# Mutations at the interface of an antibody Fv with a DUF3253 domain-containing protein

A helical leucine lay at the centre of the modelled site on the target, a DUF3253 domain-containing protein, where several side chains of the starting antibody Fv converged on it. All structures and binding changes described here were computed, and none was checked by measurement.

Target sequence: MIRHLLAQRRPEQSICPSEVARALSDDAAVWRSLMPQVRTVAAAAAGRGLVRITQQGRTVDPATARGPIRLMRGPHFD

Starting Fv: VH: QVQLVQSGAEVRKPGASVKVSCKASGDTLTNYFVSWVRQAPGQGLEWMGSIFVGEGFTAYAQKFQGRVTITADESTSTAYMELSSLRSEDTAIYYCARGGKIGSYFDSWGKGTLVTVSS VL: DIQMTQSPSTLSASIGDRVTITCRASEGINNKLAWYQQKPGKAPKLLIYKASTLQSGAPSRFSGSGSGTDFTLTISSLQPDDFATYYCQQYNSLPVTFGGGTKLEIK

A model of the two together, with the target as the first chain:
């Protein structure tokens, strides 16, 4: 899902984690409950260079970041 | 059209585990949701859980939480369902089905895998 | 969980009849309802989704209606191929749940 949504955007564009969750389910209770999985999957993808996790355009460590994050293509996305 | 090819019938004793496979043919499971739905003899249909194959996002019915594990291998376009601590009540046909989301309708179904649990 | 109640459980009808099967949800599900046909020894086959949208390849004699809690499946002119069990399914919330089925028998 993360890979699919990012592939639909220009390389410089980002998505928020809730966009991923809402793409998995239309039910608000369900997609909210998926938010921890989205963060875990995004962090694993970031460790593989497939995704970058950012705040205000700067790459951040998902383990220590505070506040809203964005997801964008990483250096090994393709 | 995607075709979902399931593994063959299984016989197990109570307390054992079973793992059923579901392979996509004619298309890939990349960017698809695979769900597992069972039907006991002479009974209706019961959803067990779903997976998004590409990244492994899962959701399970609470009734099966702790006993069912749904996995997928994107490279082989195959999803799996493993059910543990089997009981006689788990005797059923287990279907895999394709949908567009977690919590969707199912537009393609496998032919089913009969799992029989008997002493 | 949202309970789906189908009626009748068994229905006998003649070829050419107009047949109506009903499905009631225990709470509002908007239009998030699907209908499936299942023949003996076969997997379910999607007929209708979003309460009234006919699946590609399904015969035009099938139609669905309803919203909220009360839904119907209609076969405008029953054919021999329509002998089957029919299930409704809500997908408004998890777990997705199915009705108990309606067995349609040809007189």
């Amino acid at each position: 899902m993360i890979r699919h949504l990012l592939a639909q955007r220009r390389p410089e564009q980002s998505i928020c984690p809730s966009e991923v969750a809402r793409a998995l389910s239309d039910d608000a209770a369900v997609w909210r409950s998926l938010m921890p999985q989205v963060r875990t999957v995004a962090a694993a993808a970031a460790g593989r260079g497939l995704v970058r996790i950012t705040q205000q355009g700067r790459t951040v460590d998902p383990a220590t970041a505070r506040g809203p994050i964005r997801l964008m293509r990483g250096p090994h996305f393709d | 059209q995607v075709q979902l090819v399931q593994s063959g019938a299984e016989v197990r004793k109570p307390g054992a585990s079973v793992k059923v496979s579901c392979k996509a043919s004619g298309d890939t499971l990349t960017n698809y949701f695979v769900s597992w739905v069972r039907q006991a003899p002479g009974q209706g249909l019961e959803w067990m859980g779903s997976i998004f194959v590409g990244e492994g996002f899962t959701a399970y019915a609470q009734k099966f939480q702790g006993r069912v594990t749904i996995t997928a291998d994107e490279s082989t376009s195959t999803a799996y369902m493993e059910l543990s601590s089997l009981r006689s009540e788990d005797t059923a046909i287990y279907y895999c089905a394709r949908g567009g989301k977690i919590g969707s309708y199912f537009d393609s179904w496998g032919k089913g895998t009969l799992v029989t649990v008997s002493s | 969980d949202i309970q789906m109640t189908q009626s009748p459980s068994t229905l006998s009808a003649s070829i050419g009849d107009r047949v109506t099967i009903t499905c009631r949800a225990s709470e509002g599900i908007n239009n998030k309802l699907a209908w499936y046909q299942q023949k003996p020894g076969k997997a379910p086959k999607l007929l209708i989704y979003k309460a009234s949208t006919l699946q590609s390849g399904a015969p035009s004699r099938f139609s669905g209606s309803g919203s909220g809690t009360d839904f119907t499946l209609t076969i405008s002119s029953l054919q021999p191929d329509d002998f089957a069990t029919y299930y409704c399914q809500q997908y408004n919330s998890l777990p997705v749940t199915f009705g108990g089925g309606t067995k349609l028998e040809i007189k």

Binder residues are marked HC (heavy chain) or LC (light chain), and unmarked residues belong to the target. Numbering is sequential along each chain. The central leucine was L24, flanked by M1, V20, V38 and V41 and by the acidic loop residues D26 and D27. Each step was compared with the baseline, the best design up to that point.

## HC G54->Y/T58->S

In this binder, HC G54->Y/T58->S reduced predicted binding. The CDR-H2 glycine had grazed R3, whereas tyrosine found no lasting contact, and HC N31 lost its packing against H4. Serine preserved the backbone hydrogen bond from HC 58 to Q37. The loop may have needed glycine's flexibility, although this step alone could not separate the mutations.

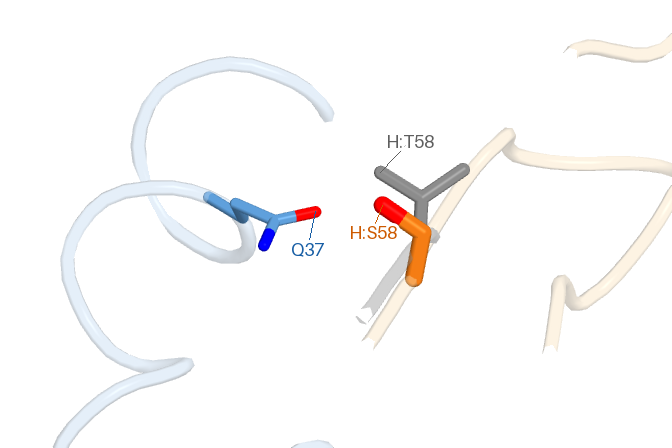
HC T58->S beside Q37, with the old side chain in gray, the new one in orange and the target in blue. Only one of the repeated predictions is pictured each time, with dashes for its possible hydrogen bonds; the description keeps to bonds found in a majority of the models.

## LC S93->L

With LC S93->L, the modelled complex seemed far more loosely bound. The CDR-L3 serine had only brushed D27, and the variant could not be placed reliably on the target. A bulky nonpolar group may have been unwelcome beside that carboxylate.

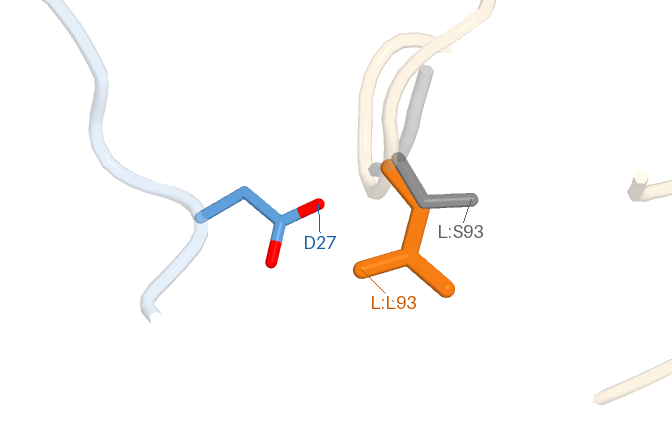
LC S93->L near D27, with the variant overlaid on the earlier pose.

## HC E55->M

HC E55->M was predicted to be strongly affinity-reducing. This CDR-H2 glutamate had hydrogen-bonded to the backbone of M1, I2 and R3 while packing against M1, I2 and V41. Carboxylates suit the exposed amides at the start of a helix. Methionine offered no comparable acceptor, which probably explained the lack of a dependable pose.

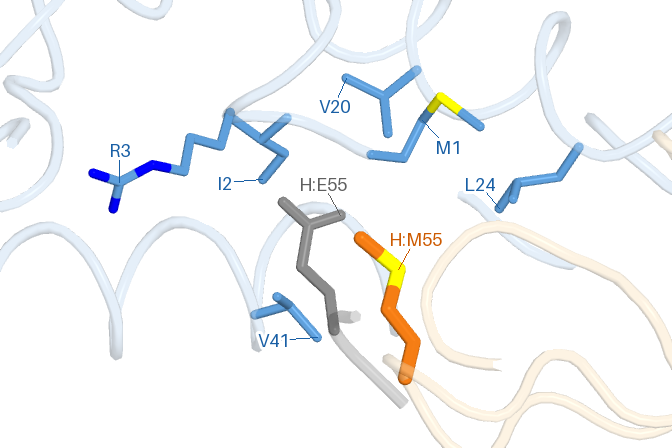
HC E55->M with M1, I2, R3, V20, L24 and V41.

## HC F57->P/LC N92->F

The predicted effect of HC F57->P/LC N92->F was, in short, much worse binding. HC F57 had covered M1, V20, L24, Q37, V38 and V41, while LC N92 scarcely reached D27. No credible pose emerged. Losing the ring from that largely hydrophobic surface was a plausible cause, though the LC mutation could have contributed.

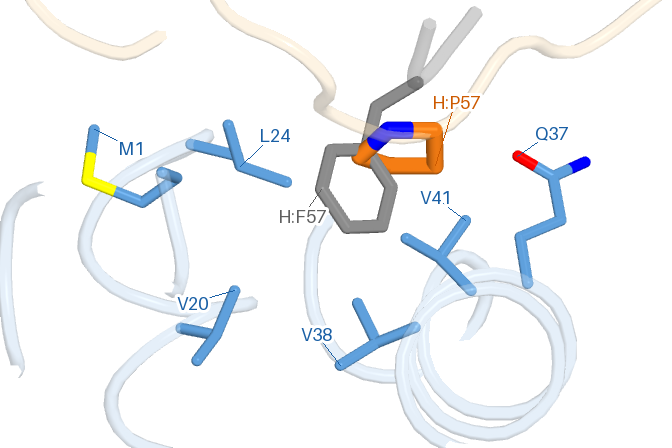
HC F57->P with M1, V20, L24, Q37, V38 and V41.

## LC L94->E

Given LC L94->E, computed binding dropped steeply. The CDR-L3 leucine had rested against V30, and the variant's placement was uncertain. Glutamate presumably made a poor partner for valine and brought negative charge towards an already acidic loop.

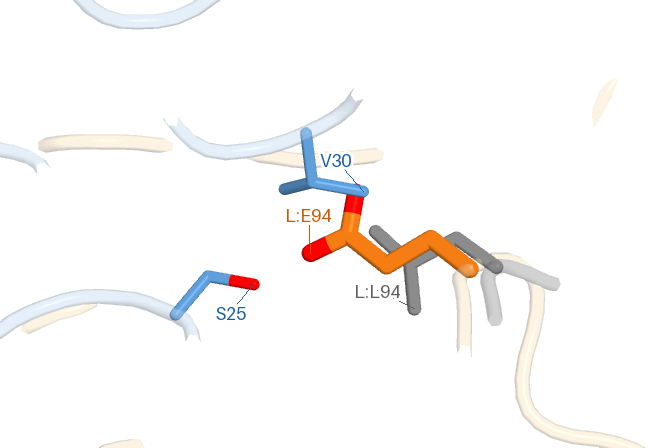
LC L94->E near S25 and V30, with the variant superposed on the earlier pose.

## HC E55->W/F57->Q

Relative to the baseline, predicted binding deteriorated severely with HC E55->W/F57->Q. The pair removed both the carboxylate bonded to the backbone of M1 to R3 and the ring lying on V20, L24 and V38. Either loss might have accounted for the absence of a trustworthy pose.

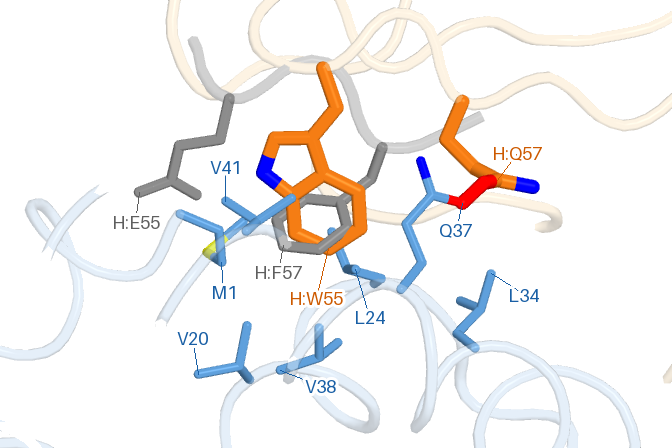
HC E55->W/F57->Q with M1, V20, L24, L34, Q37, V38 and V41.

## HC T58->S

On its own, HC T58->S did not appreciably alter predicted binding, and it was not retained. Both residues bonded to Q37 through their main chain, so threonine's methyl group appeared dispensable. This pointed to HC G54->Y as the source of the loss in the first step.

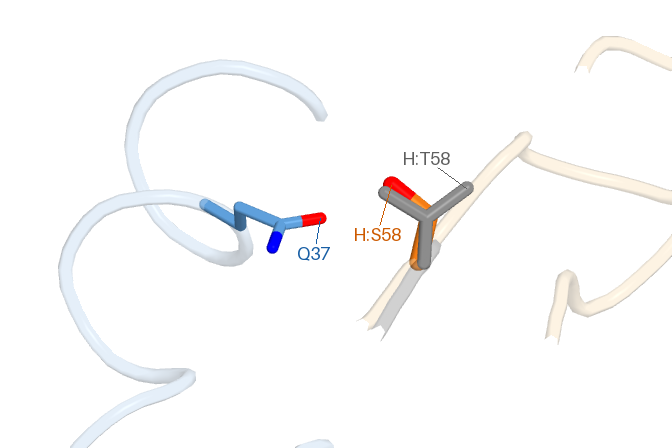
HC T58->S next to Q37.

## HC F52->N/T58->S

With HC F52->N/T58->S, the modelled complex seemed more loosely bound. The CDR-H2 phenylalanine had packed against M1 and L24, but asparagine only skimmed M1, and HC I102 lost its backbone hydrogen bond to S25. Serine still bonded to Q37 and had been neutral alone, so the missing ring was the likely cause.

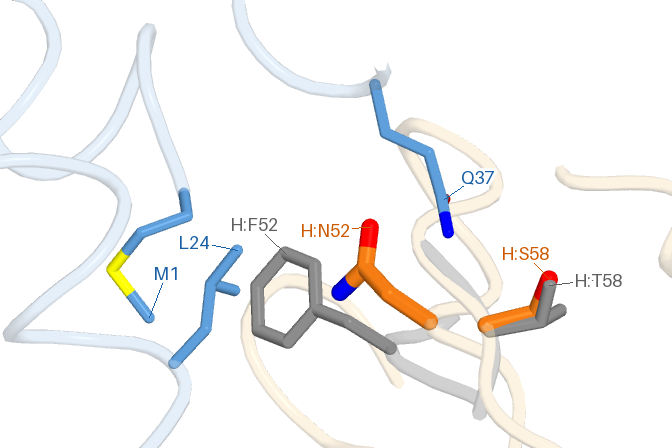
HC F52->N/T58->S with M1, L24 and Q37.

## HC F52->Y/G56->N

HC F52->Y/G56->N was predicted to be affinity-enhancing, and the variant became the baseline. Tyrosine kept the packing against M1 and L24 and added a hydrogen bond to the M1 backbone, as its hydroxyl allows. Asparagine at HC 56, like glycine, made only marginal contact with Q37. The new bond was an attractive explanation, but neither mutation was tested alone.

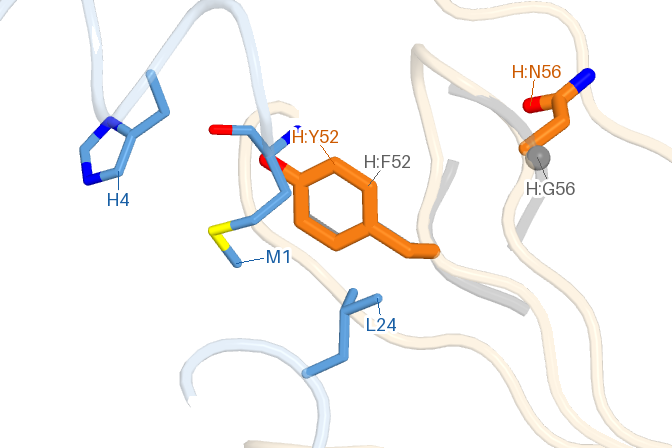
HC F52->Y/G56->N with M1, H4 and L24.

## HC Y52->M/T58->S

In brief, HC Y52->M/T58->S was far worse for predicted binding, and it gave no reliable pose. Tyrosine had supplied both packing on M1 and L24 and the bond to the M1 backbone. Given the earlier neutrality of the serine, a flexible hydrophobic chain seemed unable to replace the aromatic residue.

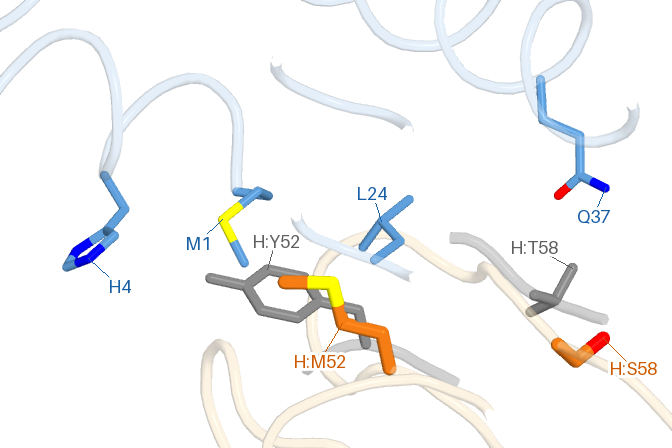
HC Y52->M/T58->S with M1, H4, L24 and Q37.

## HC N31->L

Computed binding rose with HC N31->L, which was carried into the baseline. The CDR-H1 asparagine had packed against H4, whereas leucine held no steady contact with the target. The contacts therefore did not explain the gain.

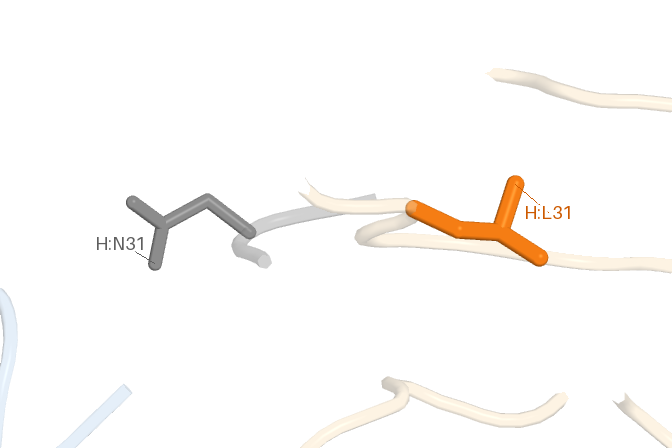
HC N31->L, with the old binder overlaid on the new pose and no target residue near enough to draw.

## HC I102->K

Against the baseline, predicted binding deteriorated sharply with HC I102->K. The CDR-H3 isoleucine had packed on L24 and formed main-chain hydrogen bonds with L24 and S25. The variant had no well-defined pose. Lysine could in principle make the same bonds, so its charge and shape beside L24 were the likelier problem.

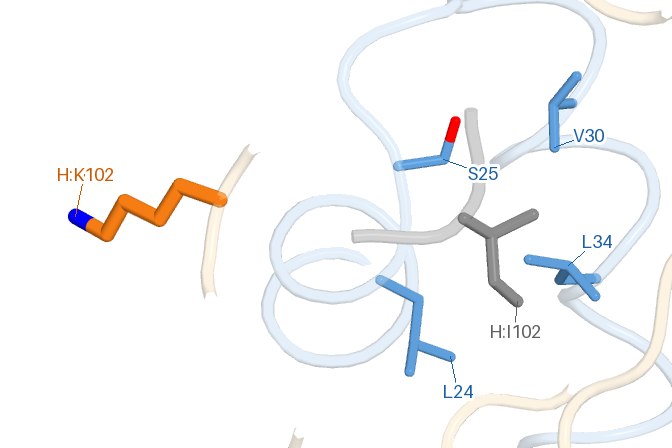
HC I102->K near L24, S25, V30 and L34, with the variant laid over the earlier pose.

## HC F33->S

In this binder, HC F33->S greatly reduced predicted binding. The CDR-H1 ring had lain against M1 and L24. Serine was probably too small and polar to cover them, and the complex could no longer be modelled with confidence.

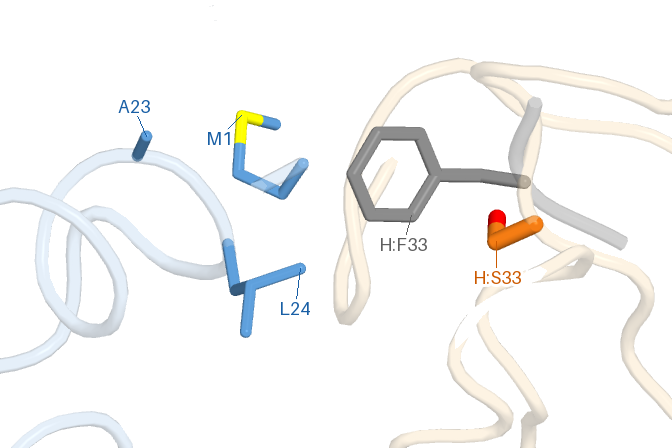
HC F33->S with M1, A23 and L24.

## LC L94->R

With LC L94->R, the modelled complex seemed much more loosely bound. Arginine nevertheless kept the V30 packing and the backbone hydrogen bond to D27 that leucine now made. HC T58 even gained a hydrogen bond to Q37, and HC K101 gained packing on A23. These contacts did not account for the loss, although the earlier glutamate result also suggested that charge was poorly tolerated beside V30.

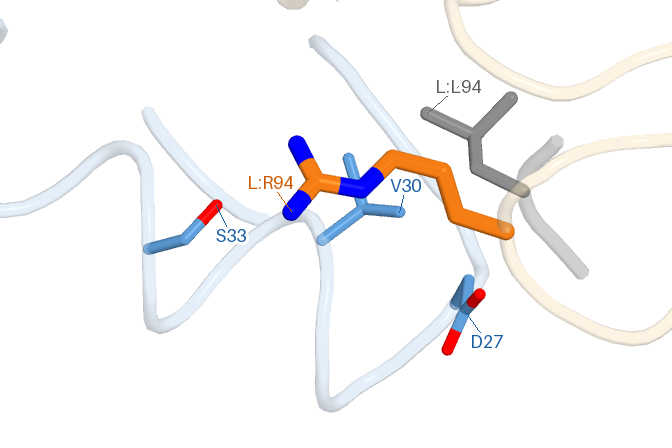
HC L94's light-chain site is shown for LC L94->R, with D27, V30 and S33.

## HC F33->W/F57->L

HC F33->W/F57->L was predicted to be strongly affinity-reducing. In this baseline, HC F33 packed on M1 and L24, and HC F57 on I2, V20, L24, Q37, V38 and V41. Both replacements were hydrophobic, yet no convincing pose resulted, suggesting that shape mattered at one or both positions.

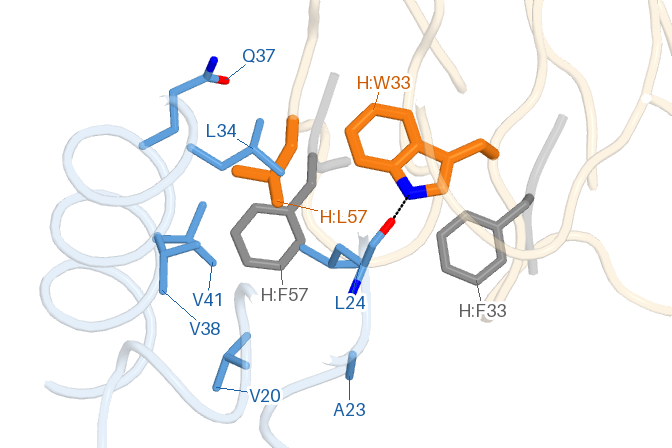
HC F33->W/F57->L with V20, A23, L24, L34, Q37, V38 and V41.

## HC F33->Y/Y52->F

Put simply, HC F33->Y/Y52->F was much worse for predicted binding. Tyrosine at HC 33 kept L24 but lost M1, while phenylalanine at HC 52 packed on both but could not bond to the M1 backbone. Moving the hydroxyl between rings thus weakened contact with M1 at both positions, and their separate effects remained unresolved.

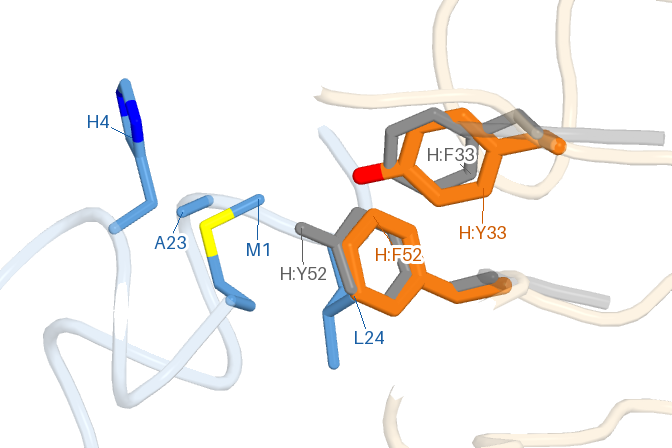
HC F33->Y/Y52->F with M1, H4, A23 and L24.

## HC F57->L

Given HC F57->L alone, computed binding fell markedly. Leucine still reached L24, Q37 and V38, but no longer I2, V20 or V41. HC E55 also lost its packing on I2 and its bond to the R3 backbone, and HC I102 its packing on L24. The broad ring therefore appeared both to fill the site and to steady neighbouring contacts.

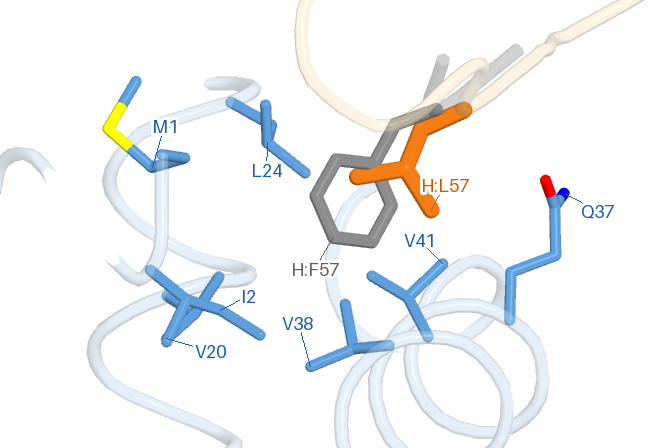
HC F57->L with M1, I2, V20, L24, Q37, V38 and V41.

## The resulting design and the requirements of the site

The best design carried HC N31->L/F52->Y/G56->N. Its predicted binding was far better than that of the starting Fv, and its interface was modelled with moderate confidence.

Final Fv: VH: QVQLVQSGAEVRKPGASVKVSCKASGDTLTLYFVSWVRQAPGQGLEWMGSIYVGENFTAYAQKFQGRVTITADESTSTAYMELSSLRSEDTAIYYCARGGKIGSYFDSWGKGTLVTVSS VL: DIQMTQSPSTLSASIGDRVTITCRASEGINNKLAWYQQKPGKAPKLLIYKASTLQSGAPSRFSGSGSGTDFTLTISSLQPDDFATYYCQQYNSLPVTFGGGTKLEIK

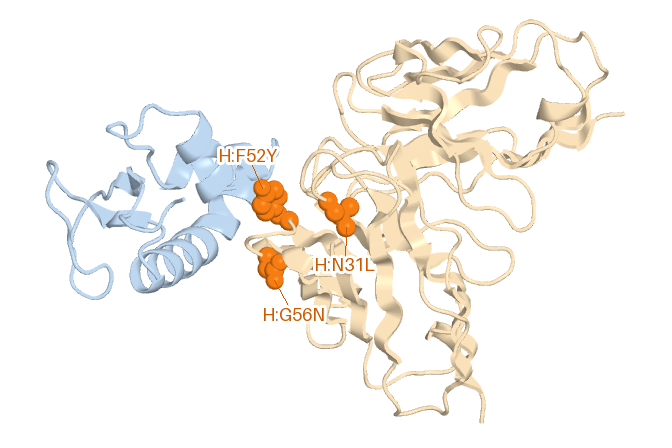
The whole final complex, with the target in pale blue, the binder in pale orange and the side chains that differ from the start as orange spheres.

The predictions favored enclosing L24 and its hydrophobic neighbours with phenylalanine at HC 33 and HC 57, isoleucine at HC 102 and an aromatic ring at HC 52. Tyrosine, which also bonded to the M1 backbone, was preferred there, although it entered together with HC N56. They also favored a carboxylate at HC 55 for the backbone of M1 to R3, and leucine at LC 94 against V30. Salt bridges from HC E74 to R3, and from HC K101 and LC K32 to D26, were present in the final model but were never probed by mutation.

At the margins, HC 58 accepted threonine or serine, and leucine was favored at HC 31 for reasons that remained unclear. The predictions argued against shrinking the aromatic residues, removing the HC 55 carboxylate, placing charge at HC 102 or LC 94, and adding bulk at LC 93 or, probably, HC 54.